Nanobody design against a DUF1540 protein

The target was a DUF1540 domain-containing protein from Bacillota, possibly a single domain of the full protein.

Target sequence: MSKLTCHVTSCASNQNCCCCQPAIKVQGRGACRCSETECQSFHKKGTGEISNATQFSHPNPDCMIKCTAEHCVYNTQGSCTAEQVDISGYGAQERCETSCKSFRAR

Starting nanobody: QVQLVESGGGLVQAGGSLRLSCAASGRTDGIIIMGWFRQAPGKEREFVAAIGRYGDSTYYADSVKGRFTISRDNAKNTVYLQMNSLKPEDTAVYYCAALADNDDDDSDGFEIYWGQGTQVTVSS

A model of the two together, with the target as the first chain:
């Protein structure tokens, strides 16, 4: 479990820079820098889109993070081991405009 | 695939207690959270409680906090919902649900599985 701070206020799951989803996925296969990652669990406010994880939504700052960024020092077998994770992308309209700021290449 | 089987539903008087069980079978190693939802006649399904894979994180709807307790037996892949101080308003079909990791890189990547439901009826 990681403490997640999410700066993507355009995401439907964002409340006060916290993610209401109990788990998210970060895509970053082959990423060598944070800009090559993205939050796959992003859903834009007002679109009505719902993911399976949002059915378990709860106002909780702790989040389970599954991540494909195999070159990140915090990635252990597809799970994030960082104590704190920051997701950036203020005003993002698409998943590709988000990124994991906590990514650190091996 | 994950199969979920609920048990323990029934009829109980207000103020009473009931314990629901949900046994998971199949490909359970991908499950990251399990929980309970309920649906009363004529209402939308609502979240009740959830527990993380390792049993160290629990979440409750405000309407059941202090009365319901979710727990997990990892050796049996089973979650329990202990329901105390039951009220007629708790009458519903209770569904077990599990959120599991999948391999789809182009989506949020989680699958949700539902049980068949078990009826809980609280008489006044």
């Amino acid at each position: 479990m990681s403490k997640l701070t999410c700066h993507v206020t355009s995401c439907a799951s964002n409340q006060n820079c916290c993610c209401c989803q109990p788990a998210i996925k970060v895509q970053g296969r082959g990423a060598c820098r944070c800009s090559e990652t993205e939050c796959q669990s992003f859903h834009k406010k007002g679109t009505g889109e719902i993911s399976n994880a949002t059915q378990f939504s709860h106002p909780n700052p702790d989040c389970m993070i599954k991540c494909t960024a195999e070159h990140c020092v915090y990635n252990t077998q597809g799970s994030c081991t960082a104590e704190q994770v920051d997701i950036s992308g203020y005003g993002a309209q698409e998943r590709c405009e988000t990124s994991c700021k906590s990514f650190r290449a091996r | 695939q994950v199969q979920l089987v609920e048990s323990g539903g029934g009829l109980v008087q207000a103020g009473g207690s009931l314990r629901l069980s949900c046994a998971a079978s199949g490909r359970t190693d991908g499950i990251i959270i399990m929980g309970w939802f309920r649906q009363a006649p004529g209402k939308e399904r609502e979240f009740v409680a959830a527990i993380g894979r390792y049993g160290d994180s629990t979440y409750y709807a405000d309407s059941v906090k202090g009365r319901f307790t979710i727990s997990r037996d990892n050796a049996k892949n089973t979650v329990y919902l202990q329901m105390n101080s039951l009220k007629p308003e708790d009458t519903a079909v209770y569904y077990c649900a599990a959120l599991a990791d999948n391999d789809d890189d182009d989506s949020d990547g989680f699958e949700i599985y539902w049980g068949q439901g078990t009826q809980v009826t609280v008489s006044s």

The starting nanobody covered a site formed by helical target residues N52, A53, Q55 and F56, strand residues A23, I24, K25, M64 and K66, and nearby loops. Numbering is sequential along each chain and follows no antibody scheme. All structures, and all gains or losses in binding, were computed rather than measured. Every change was made in the nanobody, and each mutant was built on and compared with the incumbent, the best design up to that point.

1. G35Y+D105N. G35 in CDR1 grazed target F56, while D105 in CDR3 hydrogen-bonded through its backbone to target Q27 and formed a salt bridge with R29. Predicted binding was far weaker, and the starting design stayed. No reliable pose emerged. A tyrosine may not fit where glycine sat, but the two changes were not separated.

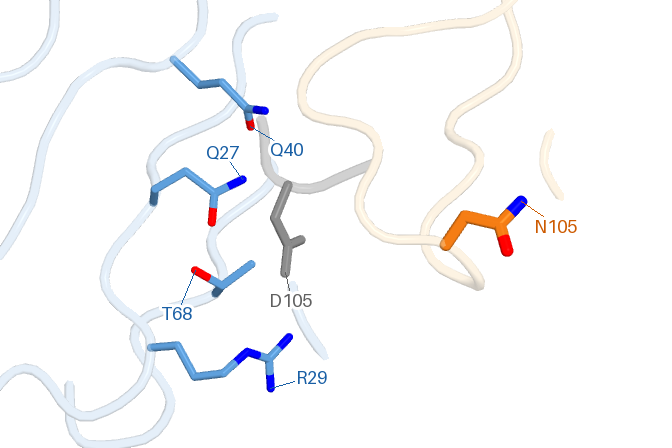
D105N laid onto the earlier design's pose near target Q27, R29, Q40 and T68, with the old side chain gray, the new one orange and target residues blue. Here and below, any dashes link polar atoms that lie close in one sampled model; the discussion ignores those that don't recur across predictions.

2. D101E. D101 in CDR3 formed salt bridges with target K25 and K66 and lay against K66. Predicted affinity rose, and this mutant became the incumbent. E101 rested against both lysines, with a salt bridge to K25. Its extra methylene probably improved packing along the lysine chains while preserving the complementary charge.

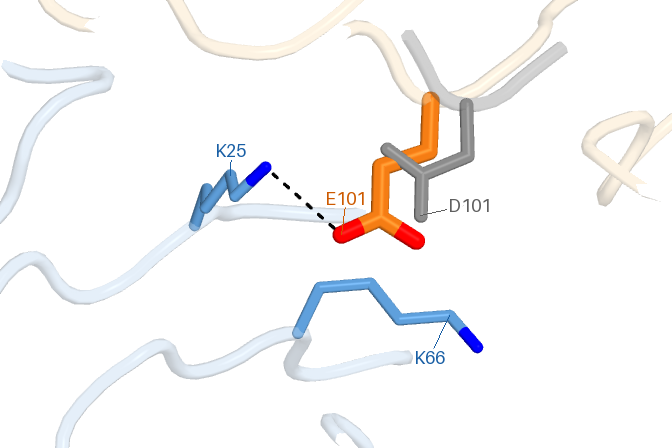
D101E with target K25 and K66.

3. I33L. I33 in CDR1 sat against target P22 and F56. Predicted binding was essentially unchanged, and the change was not kept. Leucine touched the same residues, as might be expected of an equally large hydrophobic side chain.

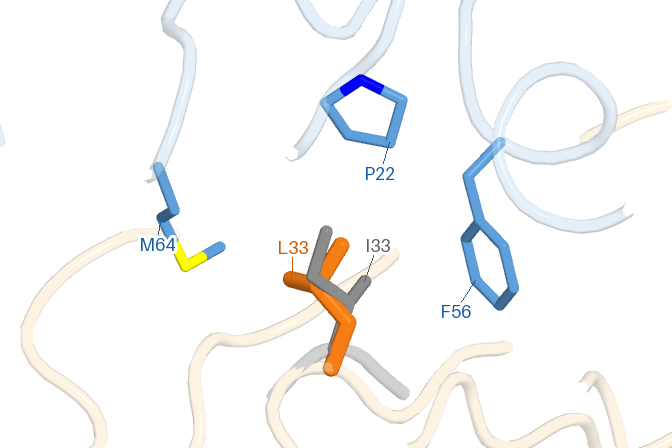
I33L with target P22, F56 and M64.

4. N102D+E111N. In CDR3, the backbone of N102 hydrogen-bonded to target K25, and E111 brushed target N52. The mutant was inferior by the score and was dropped. D102 hardly reached K25, N111 remained marginal, and E101 traded its hold on K25 for a salt bridge with target K66. The D104 backbone also lost its bond to target Q40. Another acid in this acidic loop may have shifted it, though either change could be responsible.

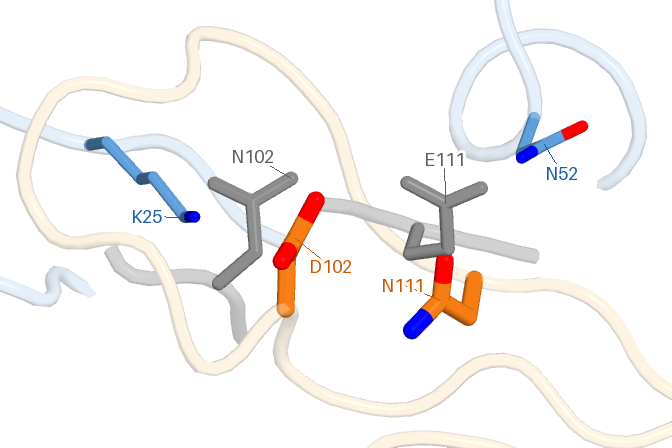
N102D+E111N with target K25 and N52.

5. L99T+S107A. In CDR3, L99 lay against target N52, A53 and F56, and the S107 backbone bonded to target Q40 and R95. Predicted affinity fell sharply, so neither change was retained. The model could not place the mutant with confidence. Alanine can make the same backbone bonds as serine, so lost hydrophobic bulk at 99 was the likelier, though unproven, cause.

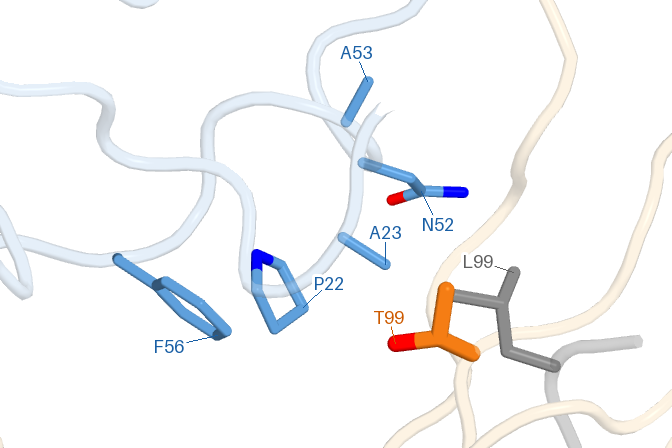
L99T with target P22, A23, N52, A53 and F56.

6. G52Y+I112T. G52 in CDR2 had no lasting contact with the target, whereas I112 in CDR3 rested on target N52, Q55 and F56. Predicted binding was stronger, and both changes entered the incumbent. Y52 reached target M1, P22 and M64 and hydrogen-bonded to the P22 backbone. T112 hydrogen-bonded to target N52 and Q55, and nanobody Y59 gained a bond to the target F56 backbone. The ring plausibly covered unused hydrophobic surface and the threonine suited the helix's amides, but neither could be credited alone.

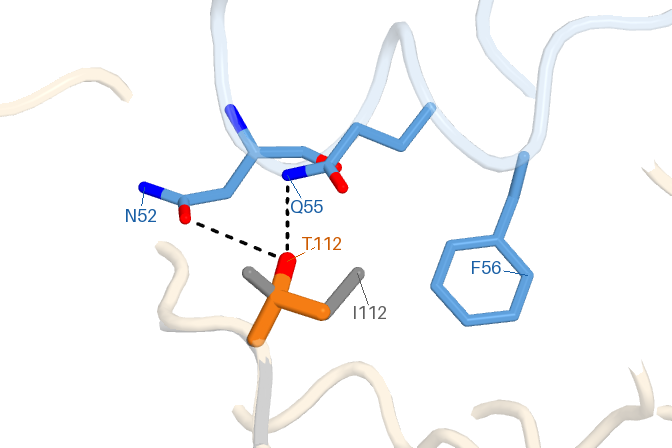
I112T with target N52, Q55 and F56.

7. D106N. D106 in CDR3 only skimmed target R95. Predicted affinity held level, and the incumbent stood. Asparagine was just as peripheral, suggesting that this charge contributed little.

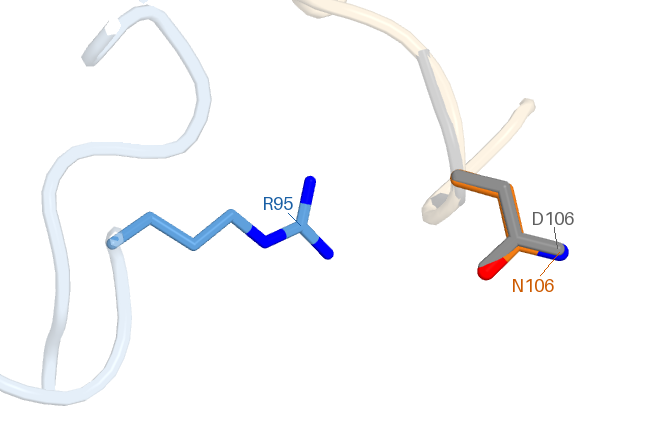
D106N with target R95.

8. L99H. The leucine contacted target N52, A53 and F56. Predicted binding was reduced, and leucine was kept. Histidine left those residues for target P22, while nanobody D108 lost target S51 and Y59 lost its bond to F56. A flat, polar ring apparently fitted against the helix less well than a branched aliphatic chain.

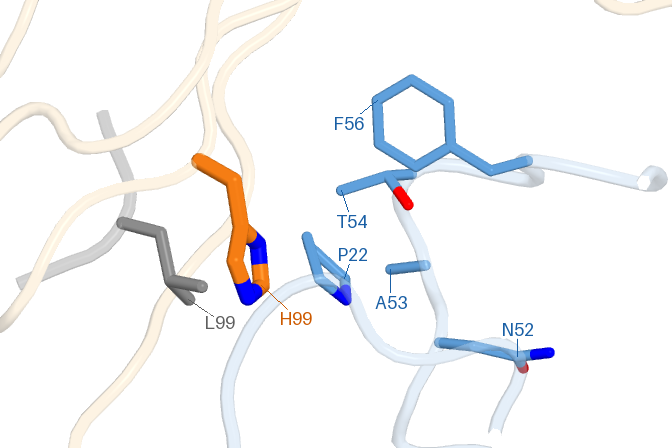
L99H with target P22, N52, A53, T54 and F56.

9. I33R. I33 touched target P22 and F56. This mutant had lower predicted affinity and was discarded. Arginine kept both contacts and bonded to the F56 backbone, but Y59 lost its own bond there, and L99 and T112 each lost a contact with target N52. The long, charged chain seemed to disturb more than it added.

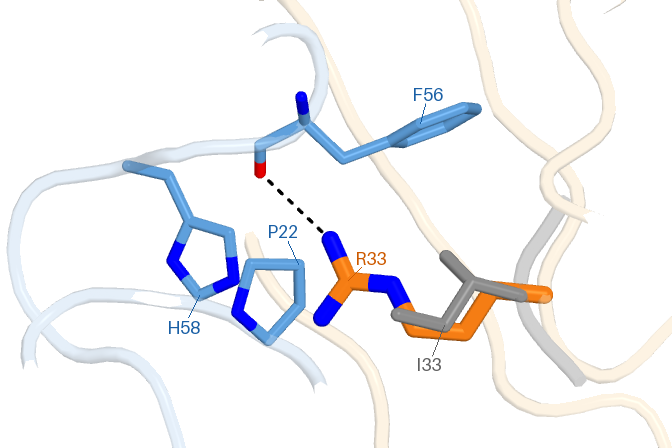
I33R with target P22, F56 and H58.

10. Y52R+L99F. Y52 covered target M1, P22 and M64 and bonded to the P22 backbone, while L99 met target N52, A53 and F56. Predicted binding was weaker, leaving the incumbent in place. R52 held M1 and P22 but gave up M64. F99 touched P22, A23 and F56 but, like histidine, left N52 and A53. Either loss could have accounted for the result.

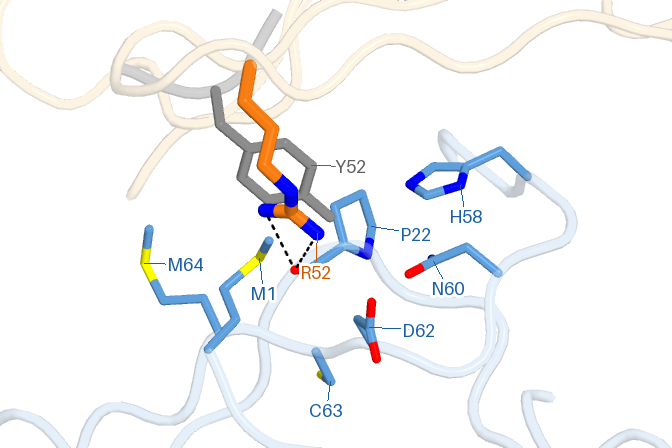
Y52R with target M1, P22, H58, N60, D62, C63 and M64.

11. Y52F. The tyrosine lay on target M1, P22 and M64, with a hydrogen bond to the P22 backbone. The score was about the same, and tyrosine stayed. Phenylalanine lost that bond, kept the packing and also touched target D62. In this background the ring seemed to matter more than the hydroxyl.

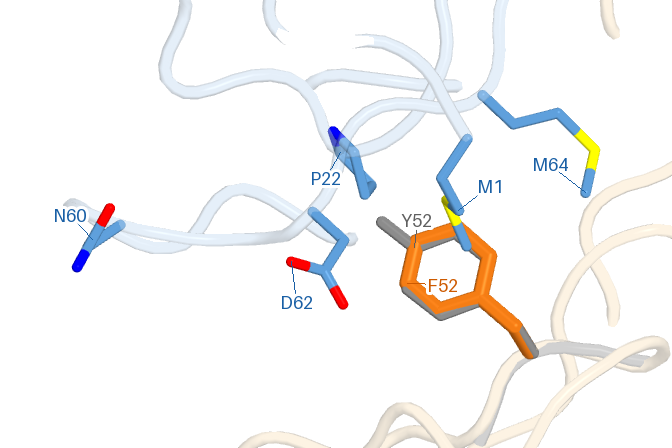
Y52F with target M1, P22, N60, D62 and M64.

12. I33L. The isoleucine still sat against target P22 and F56, now in a design carrying Y52 and T112. Predicted binding improved, making this mutant the incumbent. Leucine's own partners were the same, but Y52 gained a hydrogen bond to the target D62 backbone and nanobody S57 gained one to D62. Leucine's shape may have let CDR2 settle closer, which could explain why the change had been neutral before Y52 was present.

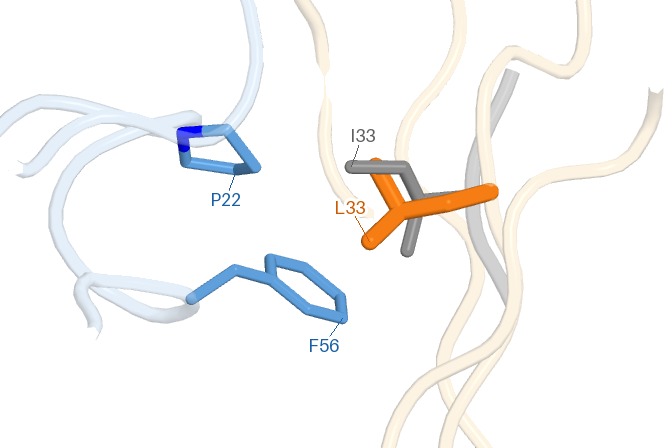
I33L with target P22 and F56.

13. F110R. F110 in CDR3 nestled against target A23, I24, K25 and K66, and its backbone bonded to target N52. Predicted affinity was far lower, and the change was rejected. No dependable pose was found. Arginine presumably removed an aromatic anchor while putting positive charge beside the lysines.

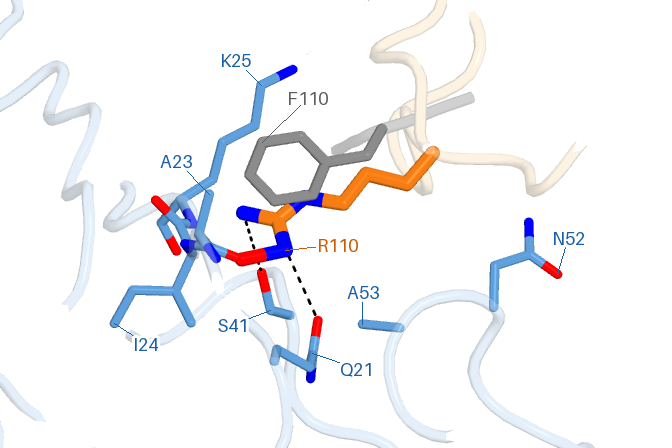
F110R with target Q21, A23, I24, K25, S41, N52 and A53.

14. D105P. D105 hydrogen-bonded to target Q27, paired with R29 and made a backbone bond to R95. Predicted binding hardly moved, and aspartate remained. Proline lost the Q27 and R29 interactions but made backbone bonds to target Q40 and R95. The salt bridge thus appeared dispensable, or its loss was offset by a stiffer loop.

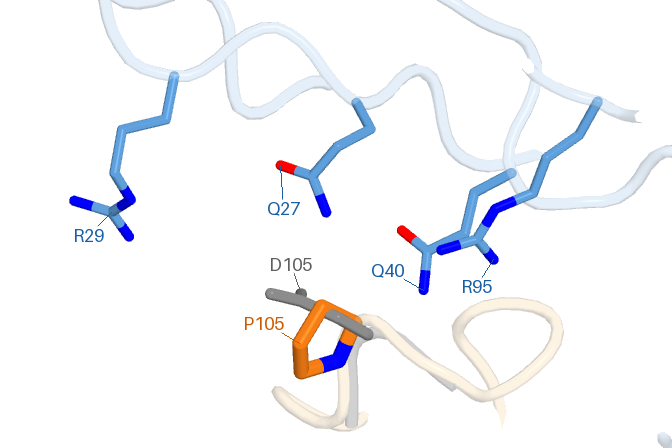
D105P with target Q27, R29, Q40 and R95.

15. D106N. In the current incumbent, D106 again made only glancing contact with target R95. Predicted affinity was unchanged, and the change was not adopted. N106 had no persistent target partner, consistent with a position at the edge of the interface.

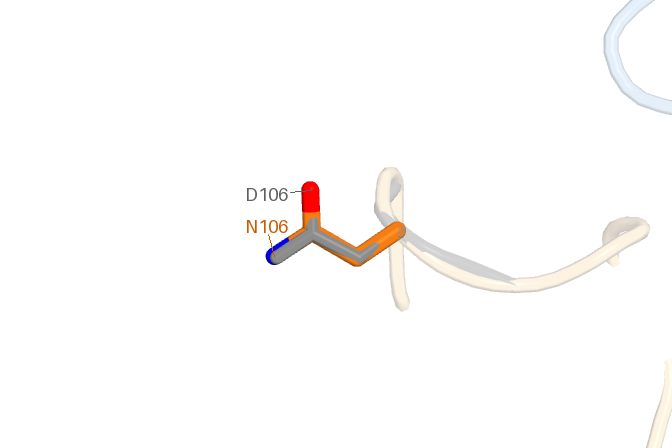
D106N, with no target residue close enough to be drawn.

16. G35E+D105N. G35 scarcely touched target F56, and D105 engaged target Q27, R29 and R95. Predicted affinity fell, and the incumbent was retained. N105 bonded to target Q27, Q40 and R95. E35 bonded to target T54, while nanobody L33 and F37 lost F56, which met nanobody F47 and Y59 instead. Since position 105 had tolerated proline, the likelier cause was glutamate crowding the space around F56, although it was not tested alone.

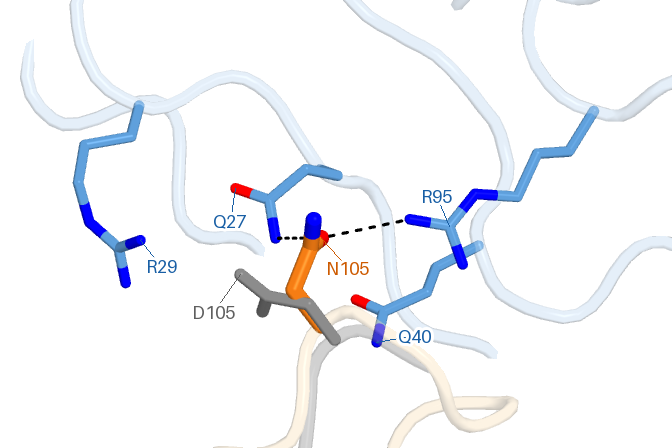
D105N with target Q27, R29, Q40 and R95.

17. G109Y. G109 in CDR3 lightly touched target K25 and Q40. The mutant was far inferior by the score and was set aside. Tyrosine only brushed target K25, S51 and N52, while Y52 lost its bond to target D62, L99 lost N52 and E101 lost its packing on K25. The loop probably needed glycine's small size or backbone flexibility here.

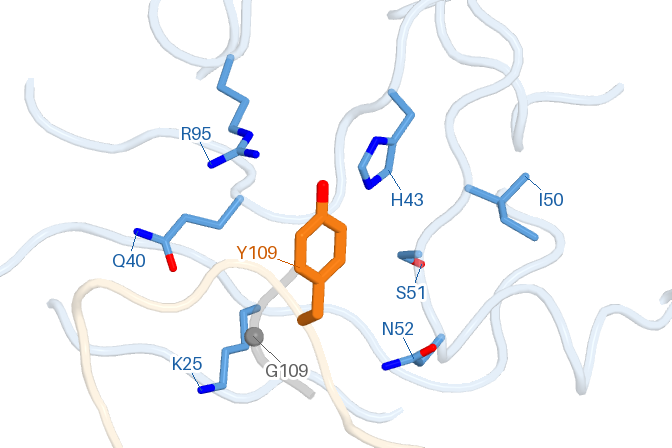
G109Y with target K25, Q40, H43, I50, S51, N52 and R95.

The best design overall was mutant 12, carrying I33L+G52Y+D101E+I112T. Its predicted binding was far stronger than that of the starting nanobody, and its interface was modelled with confidence.

Final nanobody: QVQLVESGGGLVQAGGSLRLSCAASGRTDGIILMGWFRQAPGKEREFVAAIYRYGDSTYYADSVKGRFTISRDNAKNTVYLQMNSLKPEDTAVYYCAALAENDDDDSDGFETYWGQGTQVTVSS

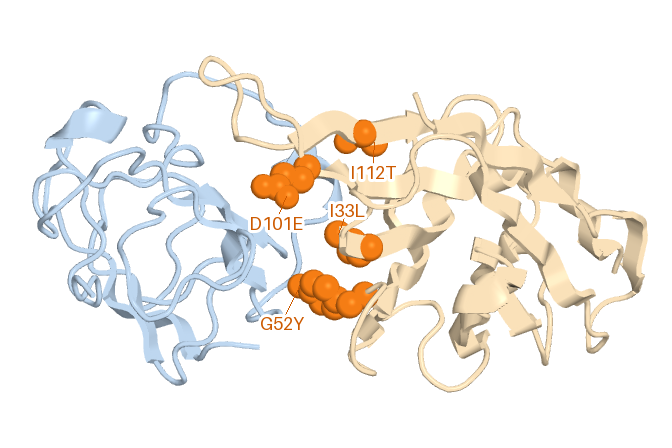
The final complex, with the target pale blue, the nanobody pale orange and side chains that differ from the start shown as orange spheres.

Against this target, the predictions favored hydrophobic packing bordered by well-placed polar groups. Nanobody L33, F37 and L99 gathered around target F56, F110 lay on the strand at target A23 to K25, and an aromatic ring at nanobody position 52 covered target M1, P22 and M64. Glutamate at 101 suited target K25 and K66. Threonine at 112, which arrived together with Y52, supplied hydrogen bonds to target N52 and Q55, while D108 and the CDR3 backbone added further polar contacts. Positions 105 and 106 did not appear to need their charge.

The predictions disfavored arginine at 33 or 110, histidine at 99 and a bulky residue in place of G109. Paired changes also argued, less firmly, for keeping G35, L99 and N102 and avoiding arginine at 52. A new hydrogen bond did not help when established contacts were lost with it, and a conservative change that had been neutral proved worth retesting once the surrounding design had changed.